The target is a bacterial DUF3870 domain-containing protein, possibly just one domain of it.

Target sequence: MEYGKDTIFITGVAKPAKDDPIASIYDVFFISLIVDKNTDRIVNISCNTASNMTGDFIRSLLIDRNMAEDLGAMEGEIRSRFFGLVQKALIVSLKDAYNRYMMVKKNK

Starting nanobody (each chain is numbered sequentially): QVQLVESGGGVVQPGRSLRLSCAASGSTDGIIFSGWYRQAPGKQRELVASINIDGSGTNYADSVKGRFTISRDNSKNTMYLQMNSLKPEDTAVYYCYASVLGDEEDIYEDDNDYWGQGTQVTVSS

Predicted starting complex, target first:
């Protein structure tokens, strides 16, 4: 049992643009986040990536970030350091997860 | 469908200040945060500062912390970057940007970011 009572599970999704050649490679990109709802800290993250190395790098950019406050910084790190094929999908899915997280927090 | 217009760039001596402005117009309801990127010659575009639309979170690159302040005037749909104690290393084209998330069903990659045309800041000694 690794996750405390204050953690929640949030997902985000992104679809490739219709004209983007990467649409032939994936239908939907998922990001899954475990967030501590009292501190807003990202405790863990997973994506439907093709390799463990890609997933590990993405996690290293986002772990311990503040899900409510740091969205701009997280996007900036992705843009400057993650030049993978799914860069845009990662950014969009992260924004989608942010929106869902903020909705959950509003419901408290 | 969001238009961003920067102003306030120029040439200044080290140690001086500039204030950049970014006015947003169009369909601004979907903006979740906005900010400033910069690109120096031969370098990639990098985040300088960002501010969430509700004012709750600000982020700064380590190289500008304590010198730059981002702020937002929601009544004017205008964002500002106060740049104090400018250094030659701050020389770049500065772009404002707005990060947008569309309604529920529109999660496509290509329609989520808007950029200004850029304003040059030059710090020369």
């Amino acid at each position: 049992m690794e996750y405390g009572k204050d953690t929640i599970f949030i997902t985000g999704v992104a679809k490739p643009a219709k004209d983007d050649p990467i649409a032939s490679i994936y239908d939907v990109f998922f990001i899954s986040l475990i967030v501590d709802k009292n501190t807003d800290r990202i405790v863990n993250i997973s994506c439907n990536t093709a390799s463990n190395m890609t997933g590990d790098f993405i996690r290293s950019l986002l772990i311990d970030r503040n899900m409510a406050e740091d969205l701009g910084a997280m996007e900036g790190e992705i843009r400057s350091r993650f030049f993978g094929l799914v860069q845009k999908a990662l950014i969009v899915s992260l924004k989608d997860a942010y929106n869902r997280y903020m909705m959950v927090k509003k419901n408290k | 469908q969001v238009q961003l217009v920067e102003s306030g760039g120029g040439v200044v001596q080290p140690g001086r200040s500039l204030r950049l402005s970014c006015a947003a117009s169009g369909s601004t309801d979907g903006i979740i945060f906005s900010g400033w990127y910069r690109q120096a010659p031969g370098k990639q575009r990098e985040l300088v500062a960002s501010i969430n639309i509700d004012g709750s979170g600000t982020n700064y690159a380590d190289s500008v912390k304590g010198r730059f302040t981002i702020s937002r005037d929601n009544s004017k749909n205008t964002m500002y970057l106060q740049m104090n104690s400018l250094k030659p290393e701050d020389t770049a084209v500065y772009y404002c940007y707005a990060s947008v998330l569309g309604d529920e069903e529109d999660i496509y990659e290509d329609d989520n970011d808007y950029w200004g045309q850029g304003t040059q800041v030059t710090v020369s000694s």

All structures here are modeled, not measured, so read every effect on binding as a prediction.

Should I expect p.Leu101His + p.Tyr108Phe + p.Asp113Gln to boost binding?

Result: No, a decline is predicted. In the binder's CDR3 loop, Leu101 rests against target Lys95 and Asn99, Tyr108 against target Lys15, and Asp113 forms salt bridges with target Arg79 and Lys95. The variant sits differently: His101 only grazes the target, Phe108 has no lasting contact, and neutral Gln113 lies against target Val92. The lost charge pairing may matter, but the three effects cannot be separated.

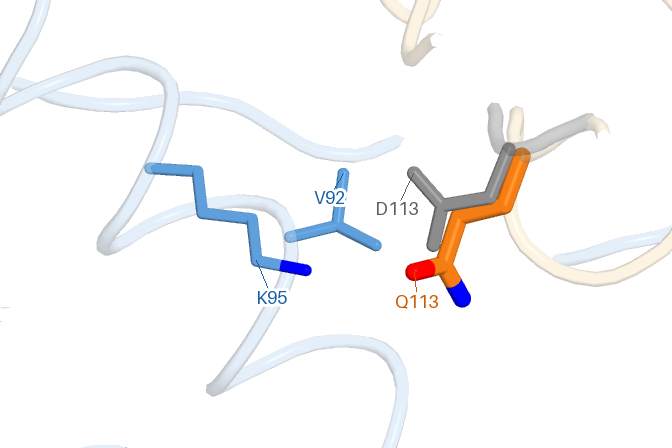
p.Asp113Gln near target Val92 and Lys95, with the old binder overlaid on the new pose; in close-ups, old side chains are gray, new ones orange and target residues blue. Each close-up shows one of several predicted models, with close polar atoms joined by dashes; only those that persist from model to model count as bonds in the text.

Would the p.Ile32Phe + p.Tyr97Arg + p.Leu101Phe variant hurt the binder's grip on the target?

Result: Yes, predicted binding weakens greatly, and no reliable pose emerges. Before the change, CDR1's Ile32 nestles against target Leu71, Lys95 and Tyr98, while CDR3's Tyr97 skims target Gly72 and Glu75. Rigid rings may crowd positions 32 and 101, and Arg97 could face repulsion from target Arg79.

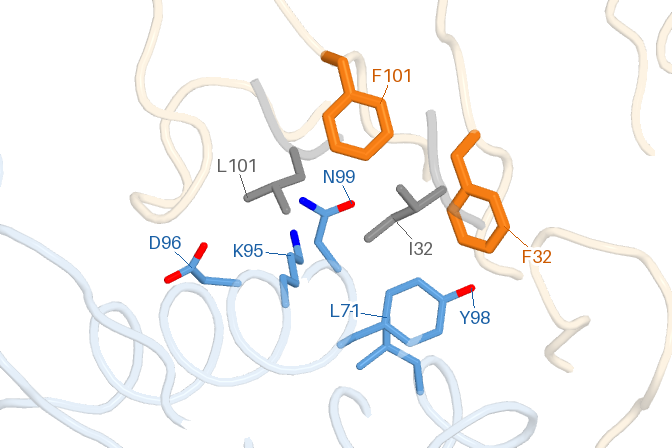
p.Leu101Phe and p.Ile32Phe, overlaid on the earlier pose, with target Leu71, Lys95, Asp96, Tyr98 and Asn99.

True or false: compared with the current lead, still the starting design, p.Asp54Arg changes binding very little.

Result: False; predicted binding deteriorates. Asp54, in CDR2, has no stable partner on the target, and the longer, positive arginine merely brushes target Asn99. The contacts do not explain the decline.

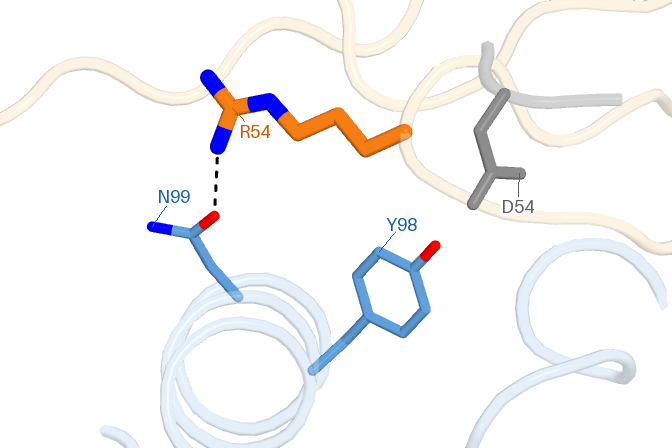
p.Asp54Arg near target Tyr98 and Asn99, with the old binder overlaid on the new pose.

Should I expect p.Asn112Asp to boost binding?

Result: No, expect a steep decline, with no dependable pose. CDR3's Asn112 lies against target Val92. Aspartate is similar in shape but charged, which may be costly while this position is pressed against a hydrophobic side chain.

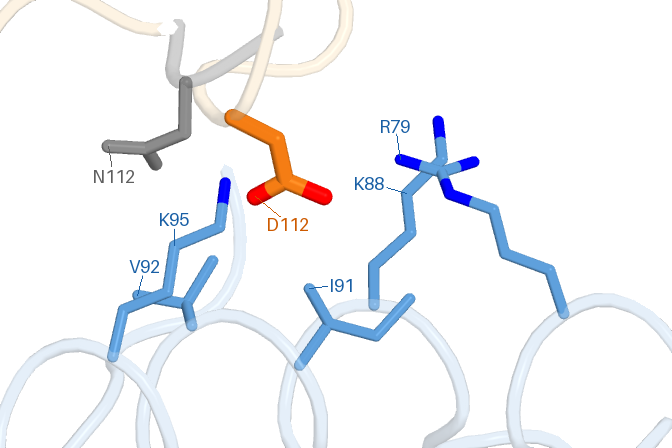
p.Asn112Asp, overlaid on the earlier pose, with target Arg79, Lys88, Ile91, Val92 and Lys95.

Would p.Ile32Leu + p.Asp54Arg + p.Ile107Tyr hurt the binder's grip?

Result: No, it is predicted to improve it, and this variant becomes the current lead. Leu32 keeps isoleucine's contacts with target Leu71, Lys95 and Tyr98. Arg54 now hydrogen-bonds to target Asn99 and, through a backbone interaction, to Tyr98. In CDR3, Tyr107 gives up contact with target Val13 and Ala14 but retains Asp96 and the backbone-to-backbone hydrogen bond with Lys15. Since p.Asp54Arg alone is unfavorable, the gain presumably needs one or both of its companions.

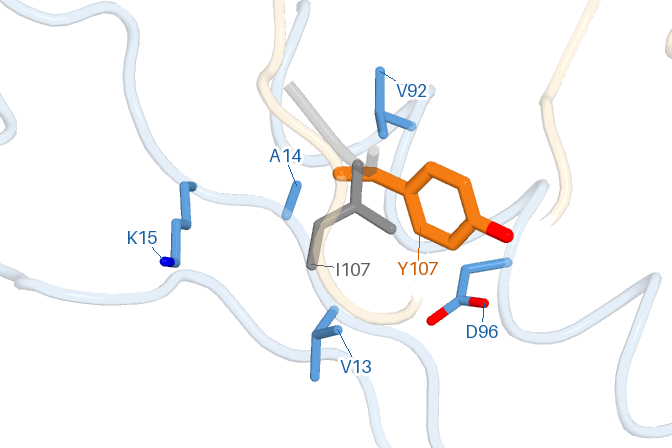
p.Ile107Tyr with target Val13, Ala14, Lys15, Val92 and Asp96.

True or false: compared with the current lead, p.Phe33Tyr + p.Asn59Leu + p.Asp106Glu changes binding very little.

Result: False; predicted binding deteriorates sharply, and the binder cannot be placed reliably. In the lead, CDR1's Phe33 covers target Leu71, Gly72 and Glu75, CDR2's Asn59 hydrogen-bonds to the backbone of target Ala73, and CDR3's Asp106 pairs with target Lys15. Tyrosine adds a hydroxyl that may not fit, leucine's side chain cannot hydrogen-bond, and glutamate moves the charge outward. Any could contribute.

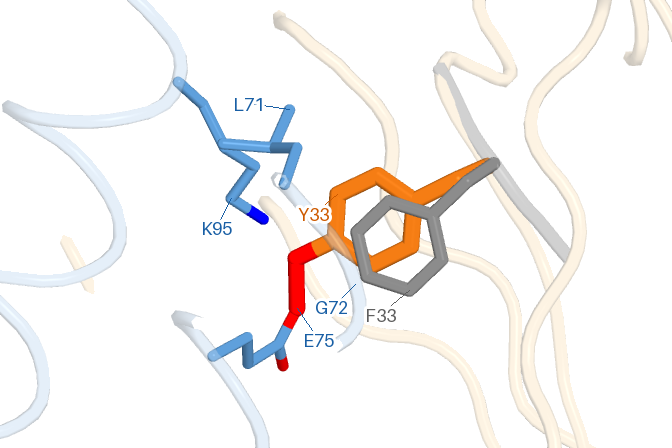
p.Phe33Tyr with target Leu71, Gly72, Glu75 and Lys95.

Should I expect p.Ser50Asp to boost binding?

Result: No, a large decline is predicted, without a credible pose. CDR2's small Ser50 sits just within reach of target Gly72 and Ala73. Aspartate probably forces a poorly solvated charge against this helix, in a stretch already rich in acidic residues.

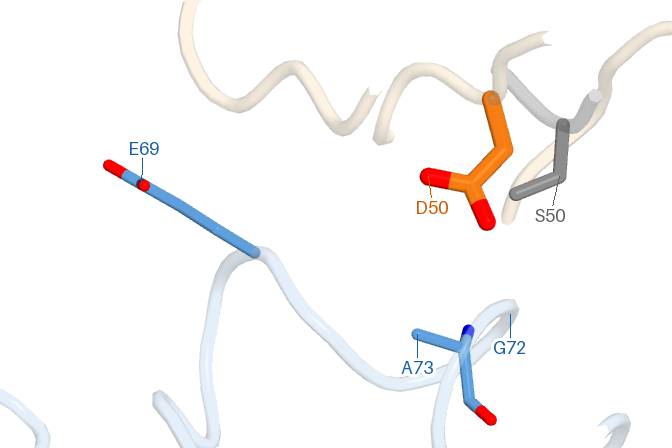
p.Ser50Asp with target Glu69, Gly72 and Ala73.

Would p.Leu32Gln + p.Asn52Lys + p.Tyr97Gln hurt the binder's grip?

Result: Yes, modeled binding becomes far weaker, and no pose is convincing. The lead uses Leu32 for hydrophobic contact with target Leu71, and CDR2's Asn52 for hydrogen bonds to the backbone of target Ala68 and Glu69. Its Tyr97 both touches and hydrogen-bonds to target Glu75 and Arg79. Flexible polar replacements plausibly reproduce these fits poorly, though none is tested alone.

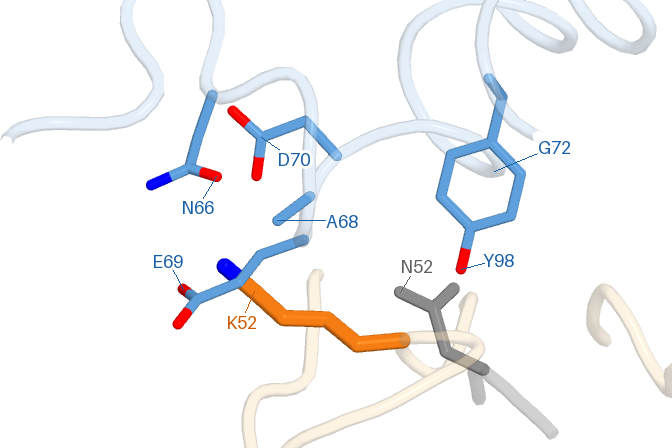
p.Asn52Lys, overlaid on the earlier pose, with target Asn66, Ala68, Glu69, Asp70, Gly72 and Tyr98.

True or false: compared with the current lead, p.Leu32Gly + p.Arg54Glu + p.Ser56Val changes binding very little.

Result: False; the predicted loss is large. Glycine removes the side chain that meets target Leu71, Lys95 and Tyr98, and the binder shifts. Glu54 trades hydrogen bonds with target Tyr98 and Asn99 for contact with Met103 and a salt bridge to Lys106. CDR2's position 56, formerly skimming target Ala68 and Glu69, also reaches Lys106. These new contacts apparently cannot offset the displacement, which pulls binder Phe33 off target Gly72 and Glu75.

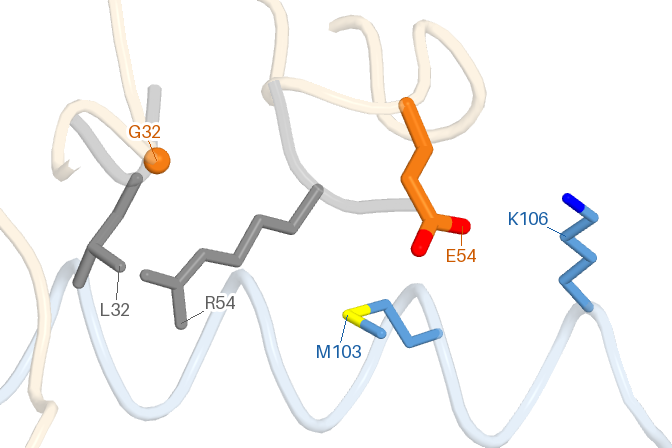
p.Leu32Gly and p.Arg54Glu with target Met103 and Lys106, the old binder overlaid on the new pose.

Should I expect p.Leu101Tyr to boost binding?

Result: No, expect a decline. Tyrosine keeps leucine's contacts with target Lys95 and Asp96 and even adds a hydrogen bond to Asp96. The contacts therefore do not explain the result; perhaps a flat ring suits this helix surface less well than a compact aliphatic group.

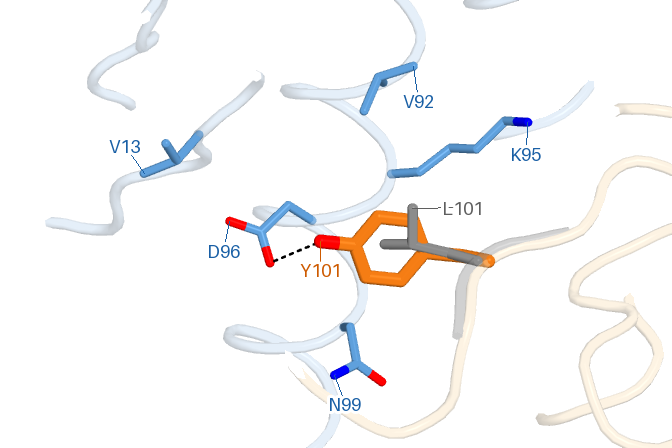
p.Leu101Tyr with target Val13, Val92, Lys95, Asp96 and Asn99.

Would p.Tyr97Trp hurt the binder's grip?

Result: Yes, it is predicted to weaken binding greatly. Tryptophan touches target Gly72 and Glu75 but loses tyrosine's hydrogen bonds to Glu75 and Arg79. Binder Tyr37 also leaves target Arg79, and binder Asn59 loses its bond to target Ala73. Tyrosine's hydroxyl, able to both donate and accept hydrogen bonds, seems well matched to this oppositely charged pair.

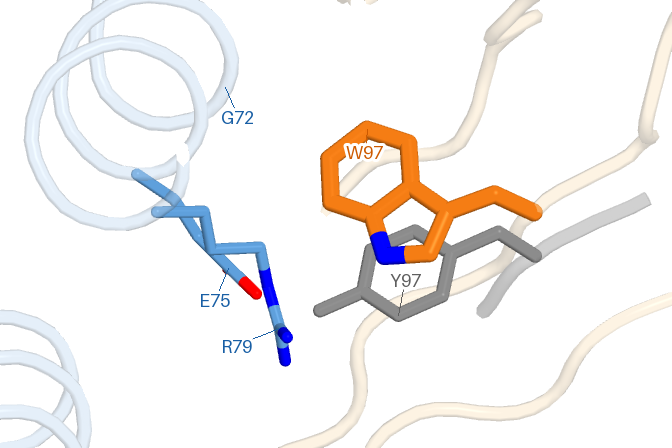
p.Tyr97Trp with target Gly72, Glu75 and Arg79.

True or false: compared with the current lead, p.Glu105Leu changes binding very little.

Result: False; predicted binding improves, and the substitution is carried forward. CDR3's Glu105 has no consistent target contact, whereas Leu105 lies against target Asp96 and forms a backbone-to-backbone hydrogen bond with Lys15. Binder Tyr107 gains contact with target Ala14, Lys88 and Ala89. Binder Asp113 loses its salt bridge to target Lys95 but escapes the like charge of Glu75. Exchanging an acid for a hydrophobic group likely lets the loop settle beside acidic Asp96.

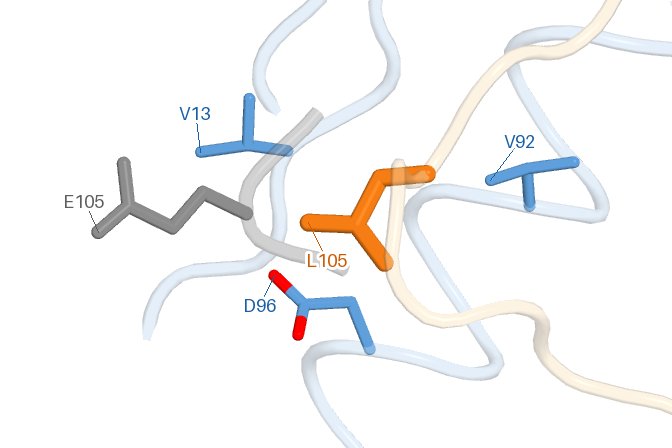
p.Glu105Leu near target Val13, Val92 and Asp96, with the old binder overlaid on the new pose.

Should I expect p.Asn52Thr + p.Leu105Gly + p.Tyr108Arg to boost binding?

Result: No, a major decline is predicted. Thr52 loses asparagine's hydrogen bond to the backbone of target Ala68. Gly105 preserves the backbone bond with target Lys15 but has no side chain to rest on Asp96. Position 108 moves from target Tyr26 to Ala17. The first two changes are plausible causes, though neither is isolated.

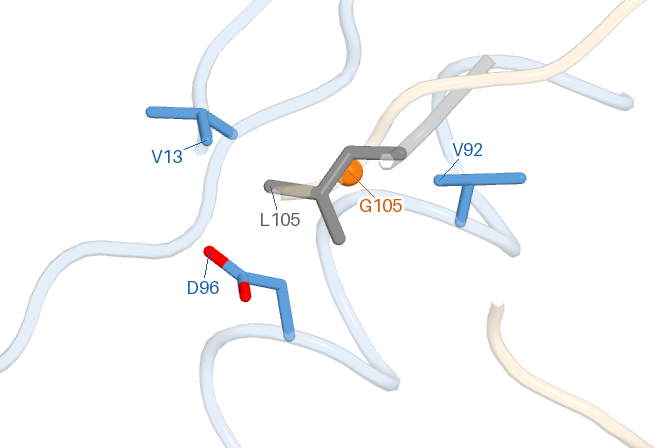
p.Leu105Gly with target Val13, Val92 and Asp96.

Would p.Asn112Asp, now made in the current lead, hurt the binder's grip?

Result: No, predicted binding holds about steady, and the lead is unchanged. Here Asn112 makes a backbone hydrogen bond with target Lys95 instead of leaning on Val92. Asp112 has no persistent contact, while binder Tyr107 and Tyr108 pick up target Ala17. The charge may be tolerated because this position no longer presses against Val92, so a substitution's effect can depend on the surrounding design.

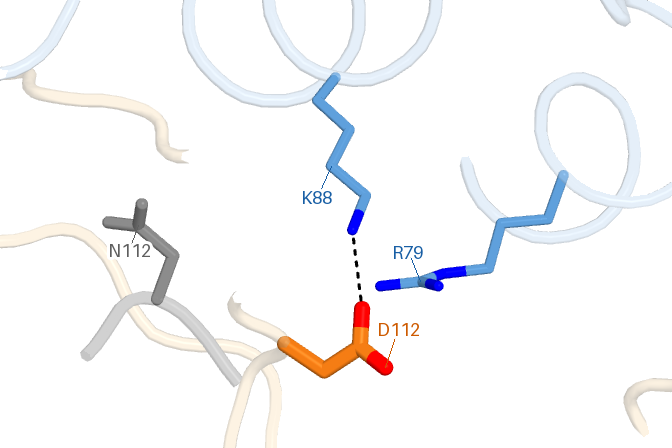
p.Asn112Asp near target Arg79 and Lys88, with the old binder overlaid on the new pose.

True or false: compared with the current lead, p.Phe33Tyr + p.Gly55Val + p.Ser56Ala changes binding very little.

Result: False; predicted binding falls sharply, leaving no trustworthy pose. In the lead's CDR2, Gly55 has no regular contact and Ser56 only skims target Ala68 and Glu69, but valine could strain a turn that needs glycine. Phe33 lies on target Leu71, Gly72 and Glu75. Both variants containing Tyr33 fare badly, which casts suspicion on its hydroxyl without proving it responsible.

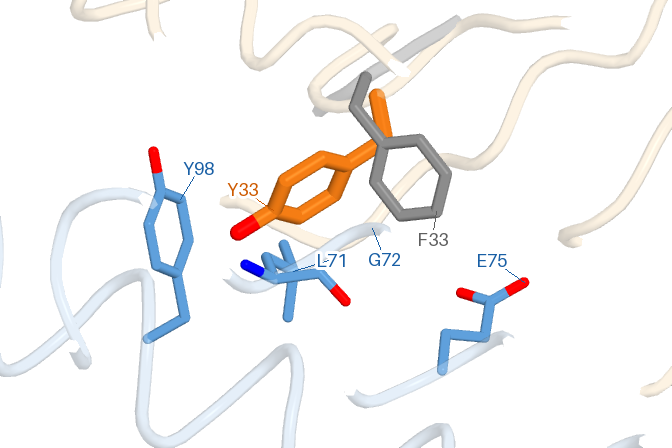
p.Phe33Tyr, overlaid on the earlier pose, with target Leu71, Gly72, Glu75 and Tyr98.

Should I expect p.Leu32Phe + p.Arg54Tyr + p.Asp106Leu to boost binding?

Result: No, expect a steep decline and no well-defined pose. In the lead, Leu32 meets target Leu71 and Lys95, Arg54 just grazes target Asn99, and Asp106 touches target Ala17. All three replacements are more hydrophobic. Phe32 again appears in an unfavorable combination, suggesting limited room there, although the other substitutions may share the blame.

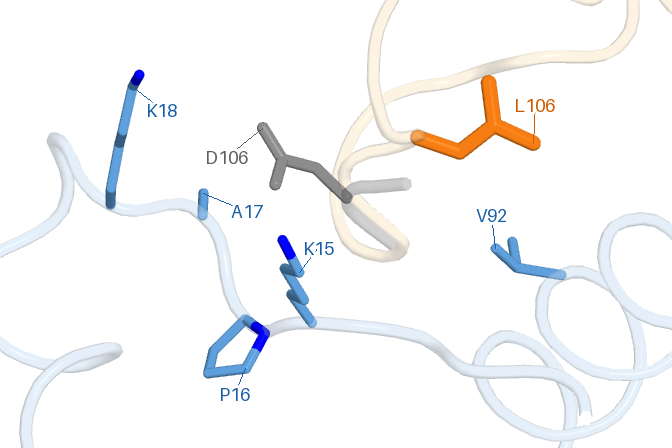
p.Asp106Leu, overlaid on the earlier pose, with target Lys15, Pro16, Ala17, Lys18 and Val92.

Would p.Leu101Trp hurt the binder's grip?

Result: Yes, the predicted weakening is large. Tryptophan keeps leucine's contacts with target Lys95, Asp96 and Asn99. Elsewhere, binder Asn59 loses its hydrogen bonds to the backbone of target Gly72 and Ala73, and binder Asn112 loses its bond to target Lys95. Binder Asp113 regains a salt bridge with that lysine but again approaches target Glu75. The bulky ring may disturb how the rest of the binder sits.

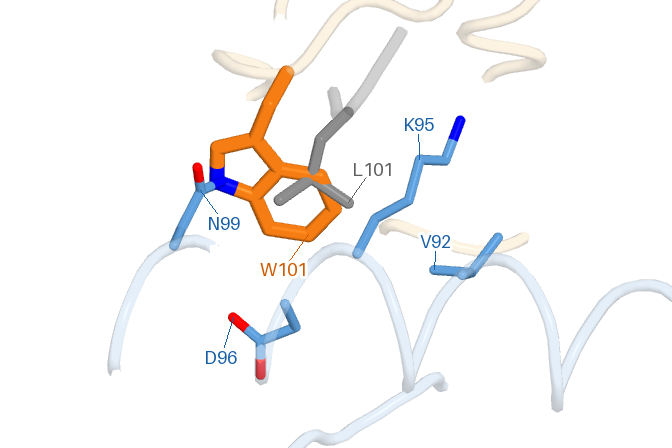
p.Leu101Trp with target Val92, Lys95, Asp96 and Asn99.

True or false: compared with the current lead, p.Tyr108Arg changes binding very little.

Result: True, as predicted here, so the lead stands. Tyr108 rests on target Tyr26, whereas arginine touches target Pro16 and forms a salt bridge with Asp20. One interaction seems to substitute for the other. This also suggests that Arg108 is not the main problem in the round pairing it with Thr52 and Gly105.

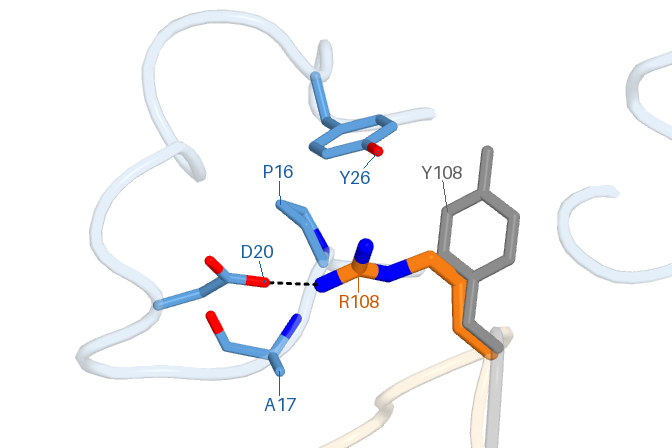
p.Tyr108Arg with target Pro16, Ala17, Asp20 and Tyr26.

The best design overall carries p.Ile32Leu + p.Asp54Arg + p.Glu105Leu + p.Ile107Tyr. It is predicted to bind far better than the starting nanobody, with moderate confidence in the modeled interface.

Final sequence: QVQLVESGGGVVQPGRSLRLSCAASGSTDGILFSGWYRQAPGKQRELVASINIRGSGTNYADSVKGRFTISRDNSKNTMYLQMNSLKPEDTAVYYCYASVLGDELDYYEDDNDYWGQGTQVTVSS

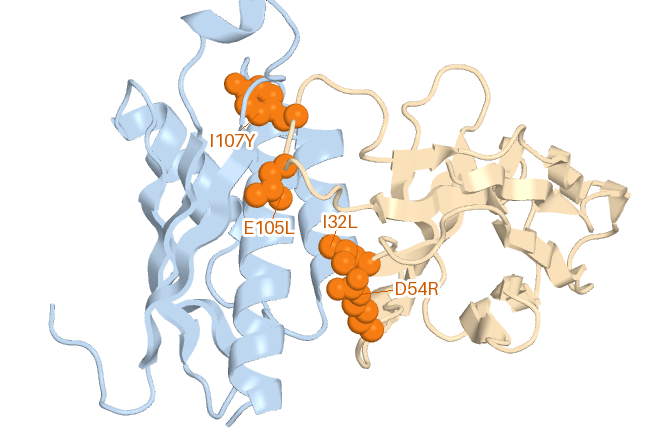
The whole final complex, with the target pale blue, the binder pale orange and side chains that differ from the start shown as orange spheres.

The predictions favor a binder that fits closely against the target's helices while CDR3 makes backbone hydrogen bonds with target Lys15. Around target Leu71, they favor an aliphatic residue at binder position 32 and phenylalanine at 33, though the evidence comes from combined substitutions. Asn52 and Asn59 supply hydrogen bonds to the target backbone from Ala68 to Ala73, with small, neutral Ser50 nearby. The charged patch of target Glu75, Arg79 and Lys95 suits polar partners: binder Tyr97, Ser99 and Asp113. Leucines at binder positions 101 and 105 rest against target Asp96, and binder Tyr107 spreads across target Ala14 to Pro16, Lys88, Ala89 and Val92.

Binder position 108 accepts tyrosine or arginine, while the effects of Arg54 and Asp112 depend on context. The predictions argue against aspartate at 50, tryptophan at 97, large rings at 101 and a return to glutamate at 105. An extra hydrogen bond or salt bridge is not enough to improve predicted binding, and appears most useful when the existing fit is preserved.